Notes on an antibody Fv against a putative pterin-4-alpha-carbinolamine dehydratase

The binder covered a mixed patch of its target, a putative pterin-4-alpha-carbinolamine dehydratase from Ephemeroptericola cinctiostellae. One side of the patch was helical, with acidic residues around a lysine. The middle was a greasy loop, and the far side was a set of strands carrying acids, histidines and an arginine. Structures and outcomes alike were computed, not measured: each effect was called from how a structure prediction model rated the interface, and no laboratory test was made.

Target: MVDVSDELKNSVECLSGWDHDVLFSMIHKTFVFKNFNQAFGFMTRVALYAEQVNHHPDWRNAWNTVHVILTTVDVGGLTIKDVAMAEFMDGVHSQIQAF

The binder was an antibody Fv with a heavy chain (HC) and a light chain (LC), each numbered sequentially from its own first residue.

Starting binder, the first parent sequence: VH: DVQLQESGPSLVKPSQTLSLTCSVTGDPSSVKVLSWIRKFPGNRLEYMGYVDKDGDTEYNPSLKSRISITRDTSKNQYYLDLNSVTTEDTATYYCANEGSGYWGQGTLVTVSA VL: DIVLTQSPATLSVTPGNSVSLSCRASQSVERILHWYQQKSHESPRLLIKFASQSESGIPSRFSGSGSGTDFTLSINSVETEDFGMYFCQQTDKSPVTFGGGTKLEIK

A model of the two together, with the target as the first chain:
Amino acid sequence: MVDVSDELKNSVECLSGWDHDVLFSMIHKTFVFKNFNQAFGFMTRVALYAEQVNHHPDWRNAWNTVHVILTTVDVGGLTIKDVAMAEFMDGVHSQIQAF
Amino acid sequence: DVQLQESGPSLVKPSQTLSLTCSVTGDPSSVKVLSWIRKFPGNRLEYMGYVDKDGDTEYNPSLKSRISITRDTSKNQYYLDLNSVTTEDTATYYCANEGSGYWGQGTLVTVSA
Amino acid sequence: DIVLTQSPATLSVTPGNSVSLSCRASQSVERILHWYQQKSHESPRLLIKFASQSESGIPSRFSGSGSGTDFTLSINSVETEDFGMYFCQQTDKSPVTFGGGTKLEIK
């Protein structure tokens, strides 16, 4: 059976546009939208998912831009929950950009 | 709780290899990444590189031809080898797990003929 | 490489007064900037990570702010134990780099 940490590492490497800070054990990405309505809509959809899975990002918004940092505080590093959140965010971003 | 301790020679001759050991005690399984950082005379800090728990490394490009960072998980030890040293490599060398805030106390290495 | 320029190089202050230390990056590092304190004969101590997040056990008189290229470490009501060197570090882009430091000394 493949080590869970090996699967996590591979999953993080497969994320597109996310930067992995190995020293501080987190991933981060900046999302830019056409306007505030899109940025807030993105955050609203992600917030609903975050509450469903009980896993919440460290993020900030200024006008059309959302800066995201993902890590799992209880563990002091990355978990599959961070990767799943990143994938969800990428999916929501792609859906918003299609309209 | 994690303790880091550097050890090795305090004096190395030019053209030789500087070899240092970082020993991890307390909770060594919590150390997922180990970095080496050095502080030159005049308080300039330089990041040298890291090795993670899988043995994967990333080195400062300025040192890439001369540096090797390795580990021995059975001994909870990490190693720094810096080849072909000159007097400009005189510095205090630290091992660290930066994201958790753990640093060794540092060891001064002087490179002198 | 991202250059972190710290200013001033030396800051003289009377205990009880407040100070601000500057770190400026040659290009944006977003919020991926950290602050360390290093007293004489000690190893660096992490104070602030991600520009503004205080490390556990750090006195509340230390705070960080900024994003992008301009960052500030603020120390309200400096105490005698605060004297020493302060360094900023970015880990956003490879290679990891440090600033040149600010020495905080008694006036």
């Amino acid at each position: 059976m493949v080590d869970v940490s090996d699967e996590l590492k591979n999953s993080v490497e497969c994320l597109s546009g996310w930067d992995h800070d190995v020293l501080f054990s987190m991933i981060h990405k900046t999302f830019v939208f056409k306007n505030f309505n899109q940025a807030f809509g993105f955050m609203t959809r992600v917030a609903l998912y975050a509450e469903q899975v009980n896993h919440h990002p460290d993020w900030r918004n200024a006008w059309n831009t959302v800066h995201v940092i993902l890590t799992t505080v209880d563990v002091g590093g990355l978990t599959i929950k961070d990767v799943a959140m990143a994938e969800f965010m990428d999916g929501v971003h792609s859906q918003i950009q299609a309209f | 709780d994690v303790q880091l301790q550097e050890s090795g020679p305090s004096l190395v001759k030019p053209s030789q290899t500087l070899s240092l050991t970082c020993s991890v005690t307390g909770d060594p399984s919590s150390v997922k990444v180990l970095s080496w950082i050095r502080k030159f005379p005049g308080n300039r800090l330089e990041y040298m590189g890291y090795v993670d728990k899988d043995g994967d490394t990333e080195y400062n490009p300025s040192l890439k031809s001369r540096i090797s960072i390795t580990r021995d998980t059975s001994k909870n030890q990490y190693y720094l080898d810096l080849n072909s040293v000159t007097t400009e490599d005189t510095a205090t060398y630290y091992c660290a797990n930066e994201g958790s805030g753990y640093w060794g106390q540092g060891t001064l290495v002087t490179v002198s003929a | 490489d991202i250059v972190l320029t710290q200013s001033p190089a030396t800051l003289s202050v009377t205990p009880g007064n407040s100070v601000s230390l500057s770190c400026r990056a040659s290009q944006s590092v977003e919020r991926i900037l950290h602050w360390y304190q290093q007293k004489s004969h000690e190893s660096p101590r992490l104070l602030i990570k991600f520009a503004s997040q205080s490390e556990s056990g750090i006195p509340s008189r230390f705070s960080g702010s900024g994003s992008g290229t301009d960052f500030t470490l603020s120390i309200n009501s400096v105490e005698t134990e605060d004297f020493g060197m302060y360094f900023c570090q970015q880990t956003d882009k490879s290679p990891v780099t440090f600033g040149g430091g600010t020495k905080l000394e008694i006036k």

In the starting model, the heavy chain sat over the helical side. HC Asp52, HC Asp54 and HC Asp56, all in CDR-H2, formed salt bridges with the target's Lys9, and HC Lys53 hydrogen-bonded to the target's Ser5. HC Val33 and HC Tyr50 rested against Val22 and Leu23 of the target loop, and HC Gly99 in CDR-H3 paired backbone to backbone with Leu23. The light chain took the rest. LC Phe50 covered the target's Phe24, Met26 and Ile69, LC Thr91 hydrogen-bonded to Asp21 while touching Phe24, and LC Arg31 formed a salt bridge with Asp58.

The first mutant, HC D54N/LC T91S, was predicted to impair binding, so the parent sequence stayed. HC Asp54 in CDR-H2 had bridged to the target's Lys9, though it also lay near the like-charged Asp6; HC Asn54 made only slight contact with either. In CDR-L3, LC Ser91 kept the hydrogen bond to Asp21 but lost the contact with Phe24. Serine lacks threonine's methyl group, which may explain that loss. The mutant did not show which substitution mattered more.

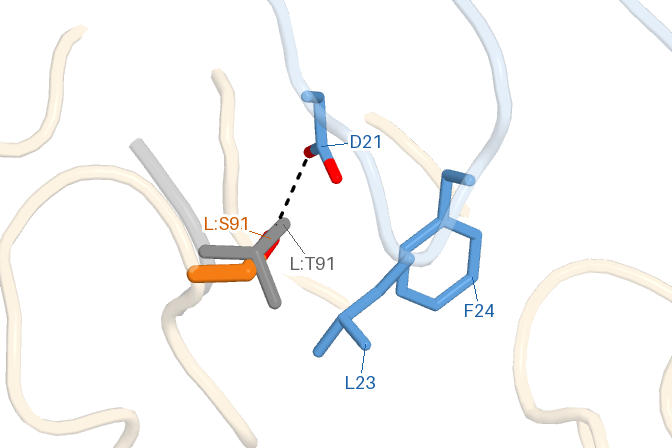
LC T91S, with target residues Asp21, Leu23 and Phe24. Throughout, dashed lines are the polar contacts of just the one model drawn; some don't hold up in repeat predictions, and the text doesn't count them.

The next mutant, HC D54Y/HC E98W, was predicted to diminish binding by a large margin and was dropped. In the parent sequence, HC Asp54 held the target's Lys9, and HC Glu98 in CDR-H3 lay against Phe24. The model could not place either new aromatic side chain with confidence, so there were no reliable new contacts to read. Both substitutions exchanged a small or medium acid for a large ring, but the result could not be assigned to either one.

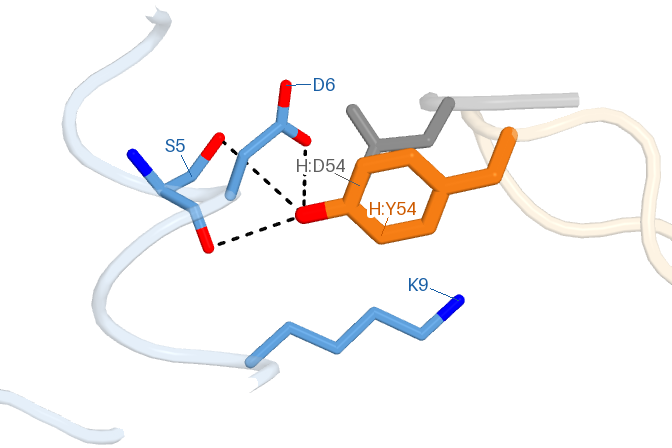
HC D54Y, with target residues Ser5, Asp6 and Lys9.

HC K53N/HC D56Q was predicted to leave binding about the same, and the parent sequence was kept. HC Lys53 lost its hydrogen bond to the target's Ser5, since HC Asn53 made no steady contact. HC Gln56, uncharged, only brushed Lys9, where HC Asp56 had formed a salt bridge. One possible reason for the small effect is that HC Asp52 and HC Asp54 still offered negative charge to the same lysine.

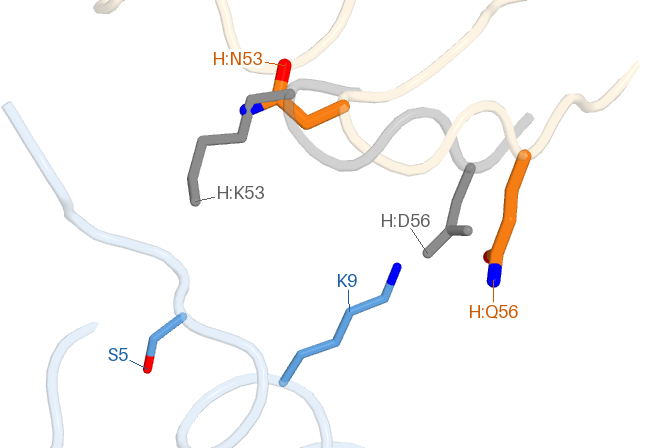
HC K53N and HC D56Q, with target residues Ser5 and Lys9.

LC E30Y/LC D92A was predicted to improve binding, and it became the new parent sequence. LC Glu30 in CDR-L1 had hydrogen-bonded to the target's Thr30; LC Tyr30 instead lay against His28, Thr30 and His67. In CDR-L3, LC Asp92 had sat close to Asp19, acid facing acid, whereas LC Ala92 made a hydrogen bond to His28 through its own backbone. LC Ile32 also gained contact with His67. The gain probably reflected more aromatic contact, less charge repulsion, or both; the pair was not separated.

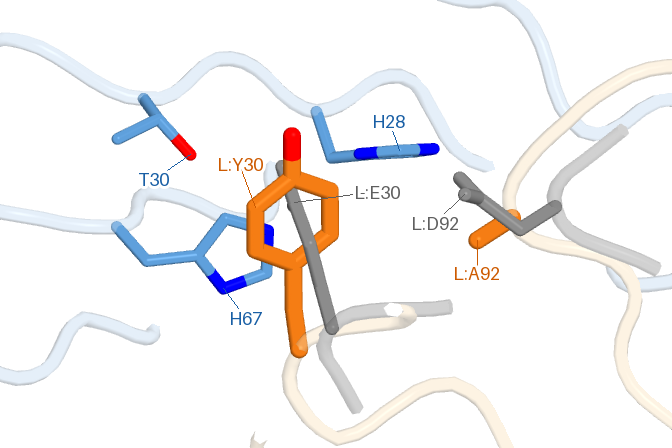
LC E30Y and LC D92A, with target residues His28, Thr30 and His67.

Against this new parent, LC R31L/LC Q89L was expected to hurt, and it was not carried forward. LC Arg31 in CDR-L1 had formed a salt bridge with the target's Asp58 and lain along Arg60 and Ile69, despite the like charge of Arg60. LC Leu31 kept only Ile69. LC Leu89 in CDR-L3 added a firmer contact with Phe24 than LC Gln89 had made, but LC Ile32 lost His67. The likeliest reason for the decline is that leucine cannot answer the charge of Asp58.

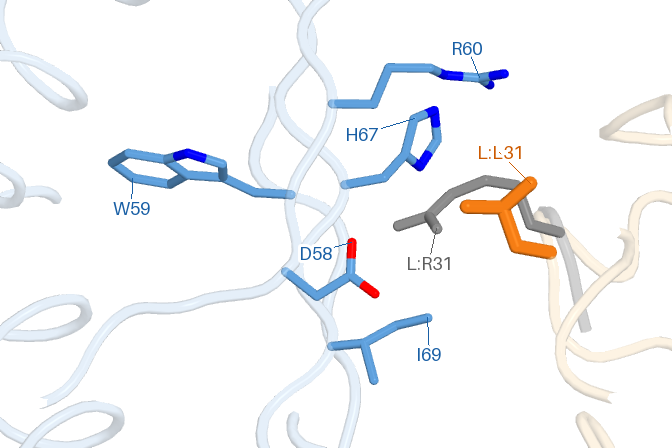
LC R31L, with target residues Asp58, Trp59, Arg60, His67 and Ile69.

HC D52S/LC R31L was likewise predicted to impair binding, and the parent sequence stood. HC Asp52 had formed a salt bridge with the target's Lys9, while HC Ser52 made no steady contact. LC Leu31 this time touched Arg60, His67 and Ile69, yet again had no partner for Asp58. Each substitution removed a charge that had faced its opposite on the target, which plausibly accounts for the result, though not for the share owed to each.

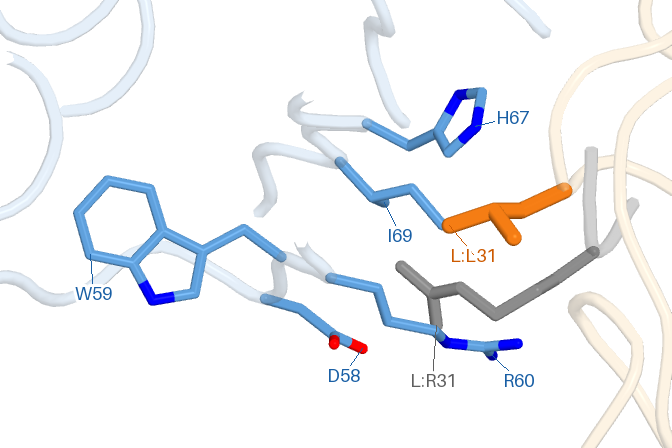
LC R31L in the mutant with HC D52S, with target residues Asp58, Trp59, Arg60, His67 and Ile69.

HC S35D/HC G99R was predicted to diminish binding and was set aside. HC residue 35, in CDR-H1, made only slight contact with the target's Leu23 both before and after. HC Gly99 had paired with Leu23 backbone to backbone; HC Arg99 gave that up, touching Phe24 and Ser25 and hydrogen-bonding to Ser25 instead. A long, charged side chain in place of none may have disturbed the close fit at the loop, but burying a new acid at HC 35 could also have contributed.

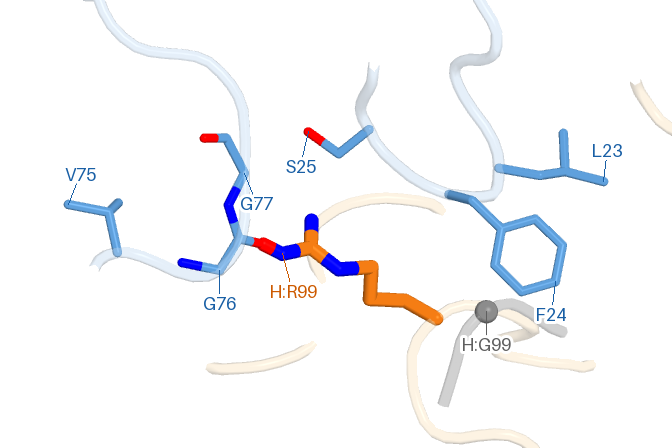
HC G99R, with target residues Leu23, Phe24, Ser25, Val75, Gly76 and Gly77.

HC D54Y/LC R31K was predicted to bind about as well as the parent sequence, which was retained. HC Tyr54 was placed confidently here, lying against the target's Ser5, Asp6 and Lys9 and hydrogen-bonding to Ser5, including its backbone. LC Lys31 kept the salt bridge with Asp58 and the contact with Ile69 but no longer lay on Arg60. LC Tyr30 shifted from His28 and Thr30 to Ile69. The retained positive charge at LC 31 may be part of why little changed.

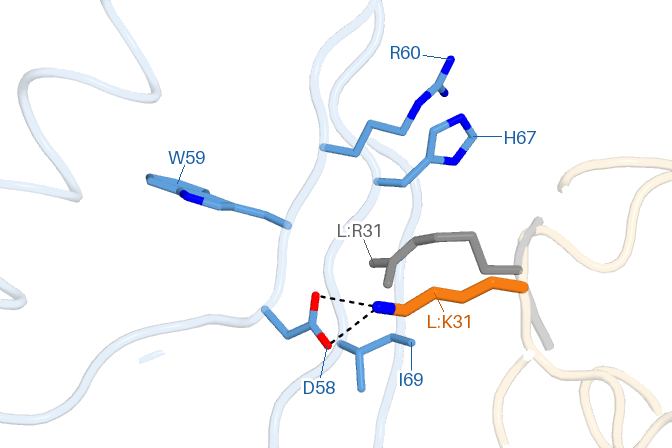
LC R31K in the mutant with HC D54Y, with target residues Asp58, Trp59, Arg60, His67 and Ile69.

LC R31H/LC T91E was predicted to impair binding severely, and it was not adopted. The parent's LC Arg31 held the target's Asp58, and its LC Thr91 hydrogen-bonded to Asp21 and touched Phe24. Neither new side chain was placed with confidence, so any reason must come from chemistry alone. Histidine is a weaker positive partner than arginine, and glutamate would bring a negative charge towards Asp21; either could have done harm.

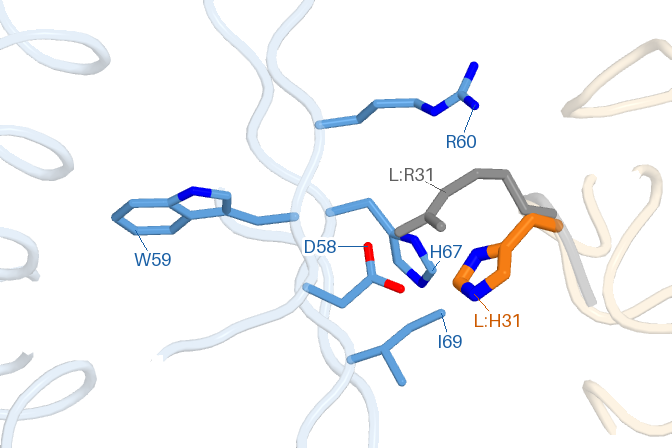
LC R31H laid onto the pose of the earlier design, with target residues Asp58, Trp59, Arg60, His67 and Ile69.

HC D54T/LC R31K was expected to make little difference, and the parent sequence remained in place. HC Thr54 replaced the salt bridge to the target's Lys9 with a hydrogen bond to the same residue. LC Lys31 again kept Asp58 and Ile69, and LC Tyr30 again moved from His28 and Thr30 to Ile69. HC Asp56 now came near Glu13, a like charge. Keeping a polar link to Lys9 and a positive charge opposite Asp58 is consistent with the small effect.

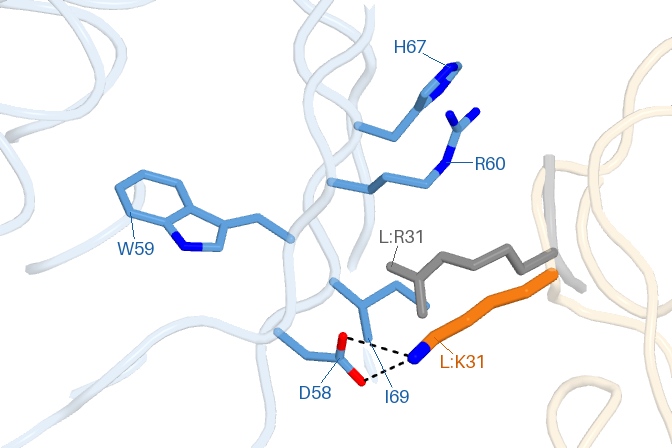
LC R31K in the mutant with HC D54T, with target residues Asp58, Trp59, Arg60, His67 and Ile69.

HC D52S/HC G99T was predicted to diminish binding, leaving the parent sequence unchanged. HC Ser52 again made no steady contact, so its link to the target's Lys9 was gone, and HC Asp54 lost its own salt bridge to that lysine as well. HC Thr99 touched Leu23 and Phe24 but no longer paired with Leu23 through the backbone, while HC Glu98 gained contact with Leu23. The weakened charge pairing at Lys9 is a reasonable explanation, with the change at HC 99 a possible second cause.

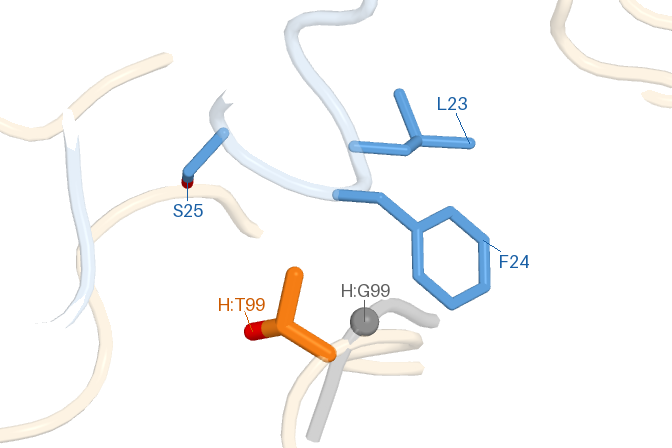
HC G99T, with target residues Leu23, Phe24 and Ser25.

HC Y50R/HC G99N was predicted to impair binding, and it was not kept. HC Arg50 in CDR-H2 still lay against the target's Val22 and Leu23, as HC Tyr50 had. HC Asn99 preserved the backbone pairing with Leu23 and added contact with Phe24. The contact list therefore looked nearly intact, apart from LC Tyr30 losing Thr30. A likely reason is that a charged arginine suits two greasy residues less well than an aromatic ring does, though HC Asn99 may also have cost something.

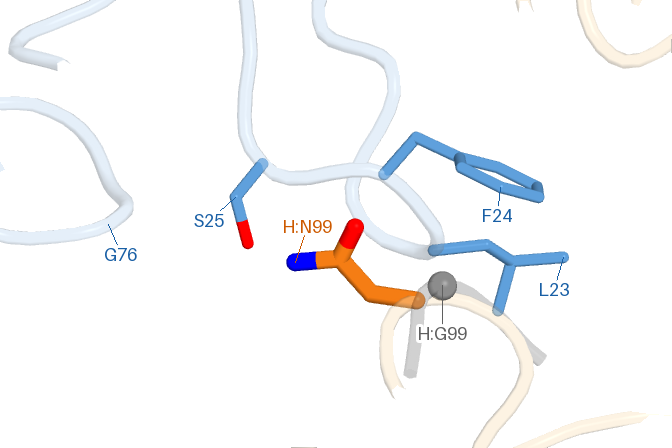
HC G99N, with target residues Leu23, Phe24, Ser25 and Gly76.

HC Y50W/LC Q89M was predicted to be roughly neutral, so the parent sequence went on unaltered. HC Trp50 met the target's Val22 and Leu23 just as HC Tyr50 had, one large aromatic side chain replacing another. LC Met89 gained a firmer contact with Phe24, while LC Lys49 lost its contact there and LC Tyr30 lost Thr30. The similar aromatic character at HC 50 fits the small effect.

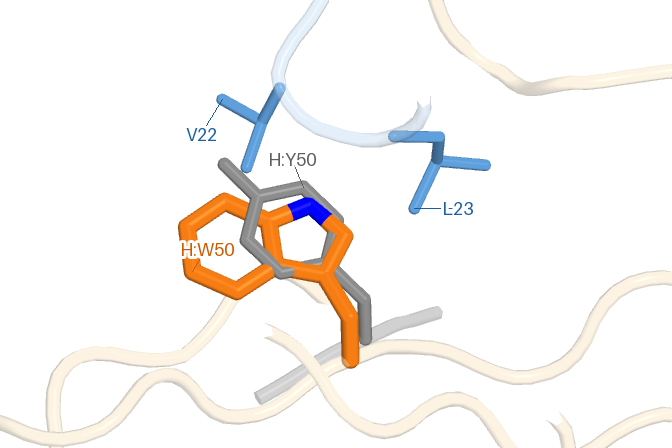
HC Y50W, with target residues Val22 and Leu23.

LC H34Y/LC A92L was predicted to diminish binding greatly and was rejected. LC Tyr34 in CDR-L1 kept the contact LC His34 had made with the target's Phe24 and gained a hydrogen bond to Asp21. LC Leu92 touched His28 but lost the hydrogen bond that the backbone of LC Ala92 had made to it. LC Tyr30 also left His28, and LC Lys49 left Phe24. The added bulk at both positions may have disturbed the neighbouring contacts, but the pair cannot be separated.

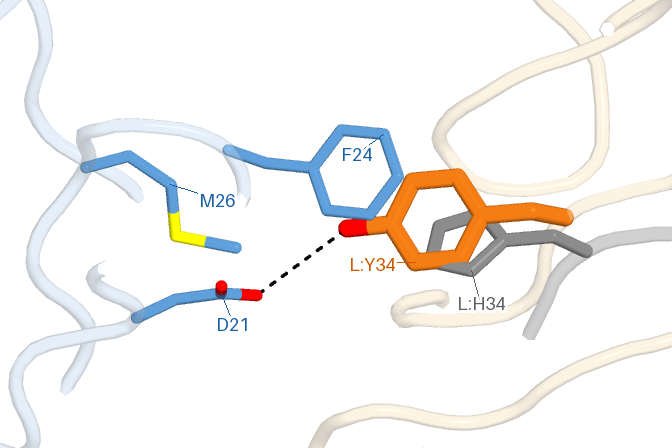
LC H34Y, with target residues Asp21, Phe24 and Met26.

HC G101K/LC Q53D was predicted to boost binding, and it was taken as the new parent sequence. Neither new side chain made a steady contact: HC residue 101, in CDR-H3, had none before or after, and LC Gln53 in CDR-L2 had only grazed the target's Asp58. Elsewhere, LC Leu46 gained Phe24, while HC Tyr47 and HC Tyr50 lost Leu23 and LC Tyr30 lost Thr30. These contacts do not explain the predicted gain.

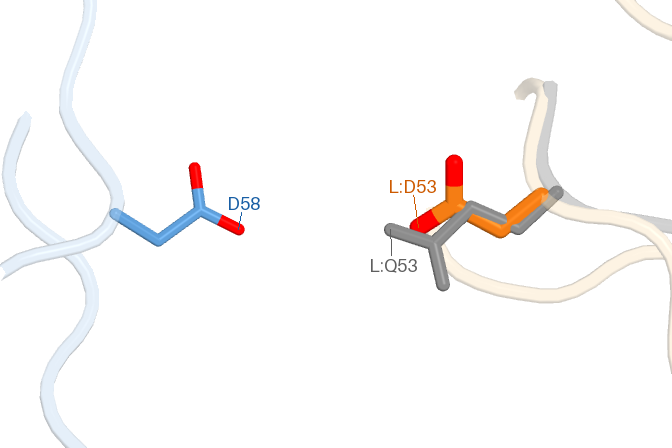
LC Q53D, with target residue Asp58.

HC E98D/LC V29I was expected to help, and it replaced the parent sequence in turn. HC Asp98 kept the negative charge of HC Glu98 on a shorter side chain, and both made only slight contact with the target's Leu23. LC residue 29, in CDR-L1, had no steady contact as valine or as the slightly larger isoleucine. No recorded contact changed, so the interface offers no reason for the improvement.

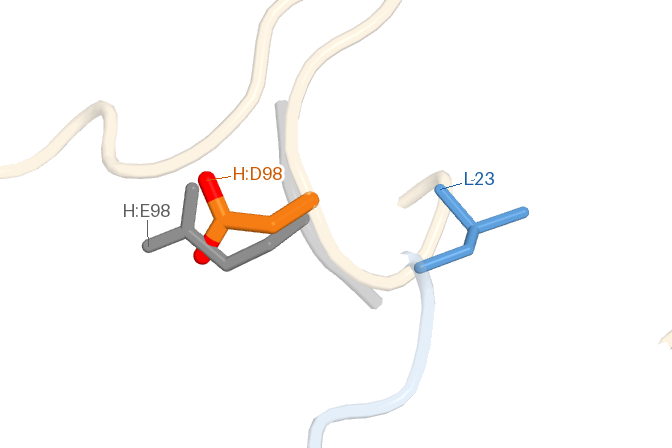
HC E98D, with target residue Leu23.

HC D56E/LC T91N was predicted to impair binding by a wide margin, and the parent sequence was kept. HC Glu56 lost the salt bridge that HC Asp56 had made with the target's Lys9 and instead lay near the like-charged Glu13. LC Asn91 kept its hydrogen bond to Asp21 but lost Phe24, and LC Lys93 lost its contact with Asp19. Acid near acid on one side and lost greasy contact on the other both fit the result, without showing which weighed more.

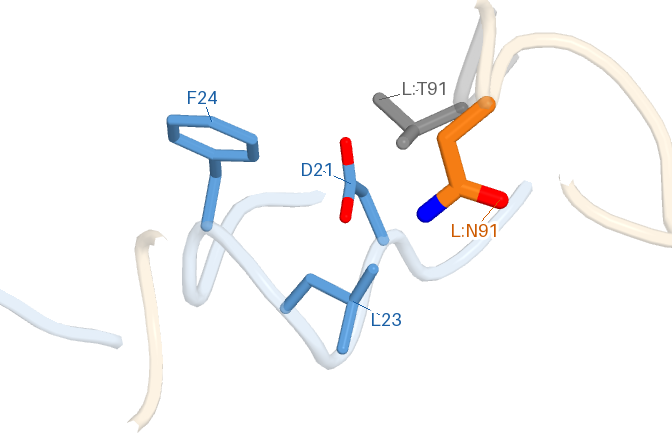
LC T91N, with target residues Asp21, Leu23 and Phe24.

The best design overall was therefore the parent sequence that included HC E98D/LC V29I. It also carried LC E30Y/LC D92A and HC G101K/LC Q53D, and was predicted to bind far better than the starting binder.

Final binder: VH: DVQLQESGPSLVKPSQTLSLTCSVTGDPSSVKVLSWIRKFPGNRLEYMGYVDKDGDTEYNPSLKSRISITRDTSKNQYYLDLNSVTTEDTATYYCANDGSKYWGQGTLVTVSA VL: DIVLTQSPATLSVTPGNSVSLSCRASQSIYRILHWYQQKSHESPRLLIKFASDSESGIPSRFSGSGSGTDFTLSINSVETEDFGMYFCQQTAKSPVTFGGGTKLEIK

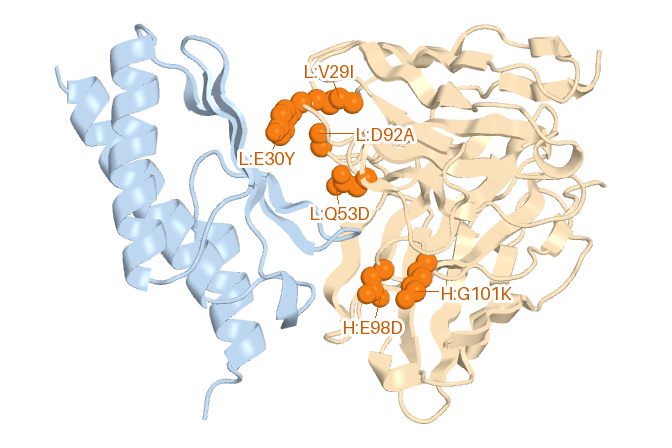
The whole final complex, with the target in pale blue, the binder in pale orange and the side chains that differ from the start as orange spheres.

Taken together, the predictions favored a binder that matched each part of this surface in kind. Around the target's Lys9 they favored negative charge from CDR-H2. HC Asp52 looked most important, since both mutants with serine there were predicted to be worse, though each carried a second substitution. HC 54 was more forgiving: tyrosine and threonine were each predicted to be neutral alongside LC R31K, while other combinations did worse. At HC 56, glutamine was tolerated, but glutamate came near Glu13 in a mutant that fared badly.

At the target's Val22 and Leu23, HC 50 wanted a large aromatic side chain, and arginine is best avoided. HC 99 was best left as glycine: arginine, threonine and asparagine all appeared in weaker mutants, though never alone. Opposite Asp58, LC 31 wanted a full positive charge. Lysine kept the salt bridge and was tolerated, whereas leucine and histidine went with predicted losses.

Near Asp21 and Phe24, LC Thr91 served both a polar and a greasy neighbor, and serine, asparagine and glutamate all appeared in weaker mutants. Beside His28 and His67, an aromatic LC Tyr30 with a small LC Ala92 was favored, and an acid at LC 92, facing Asp19, is better avoided. LC Phe50 held Phe24 and Met26 in the final model but was never varied, so its importance is only inferred. The gains from HC G101K/LC Q53D and HC E98D/LC V29I remain unexplained by contacts, and are better treated as observations about this design than as rules.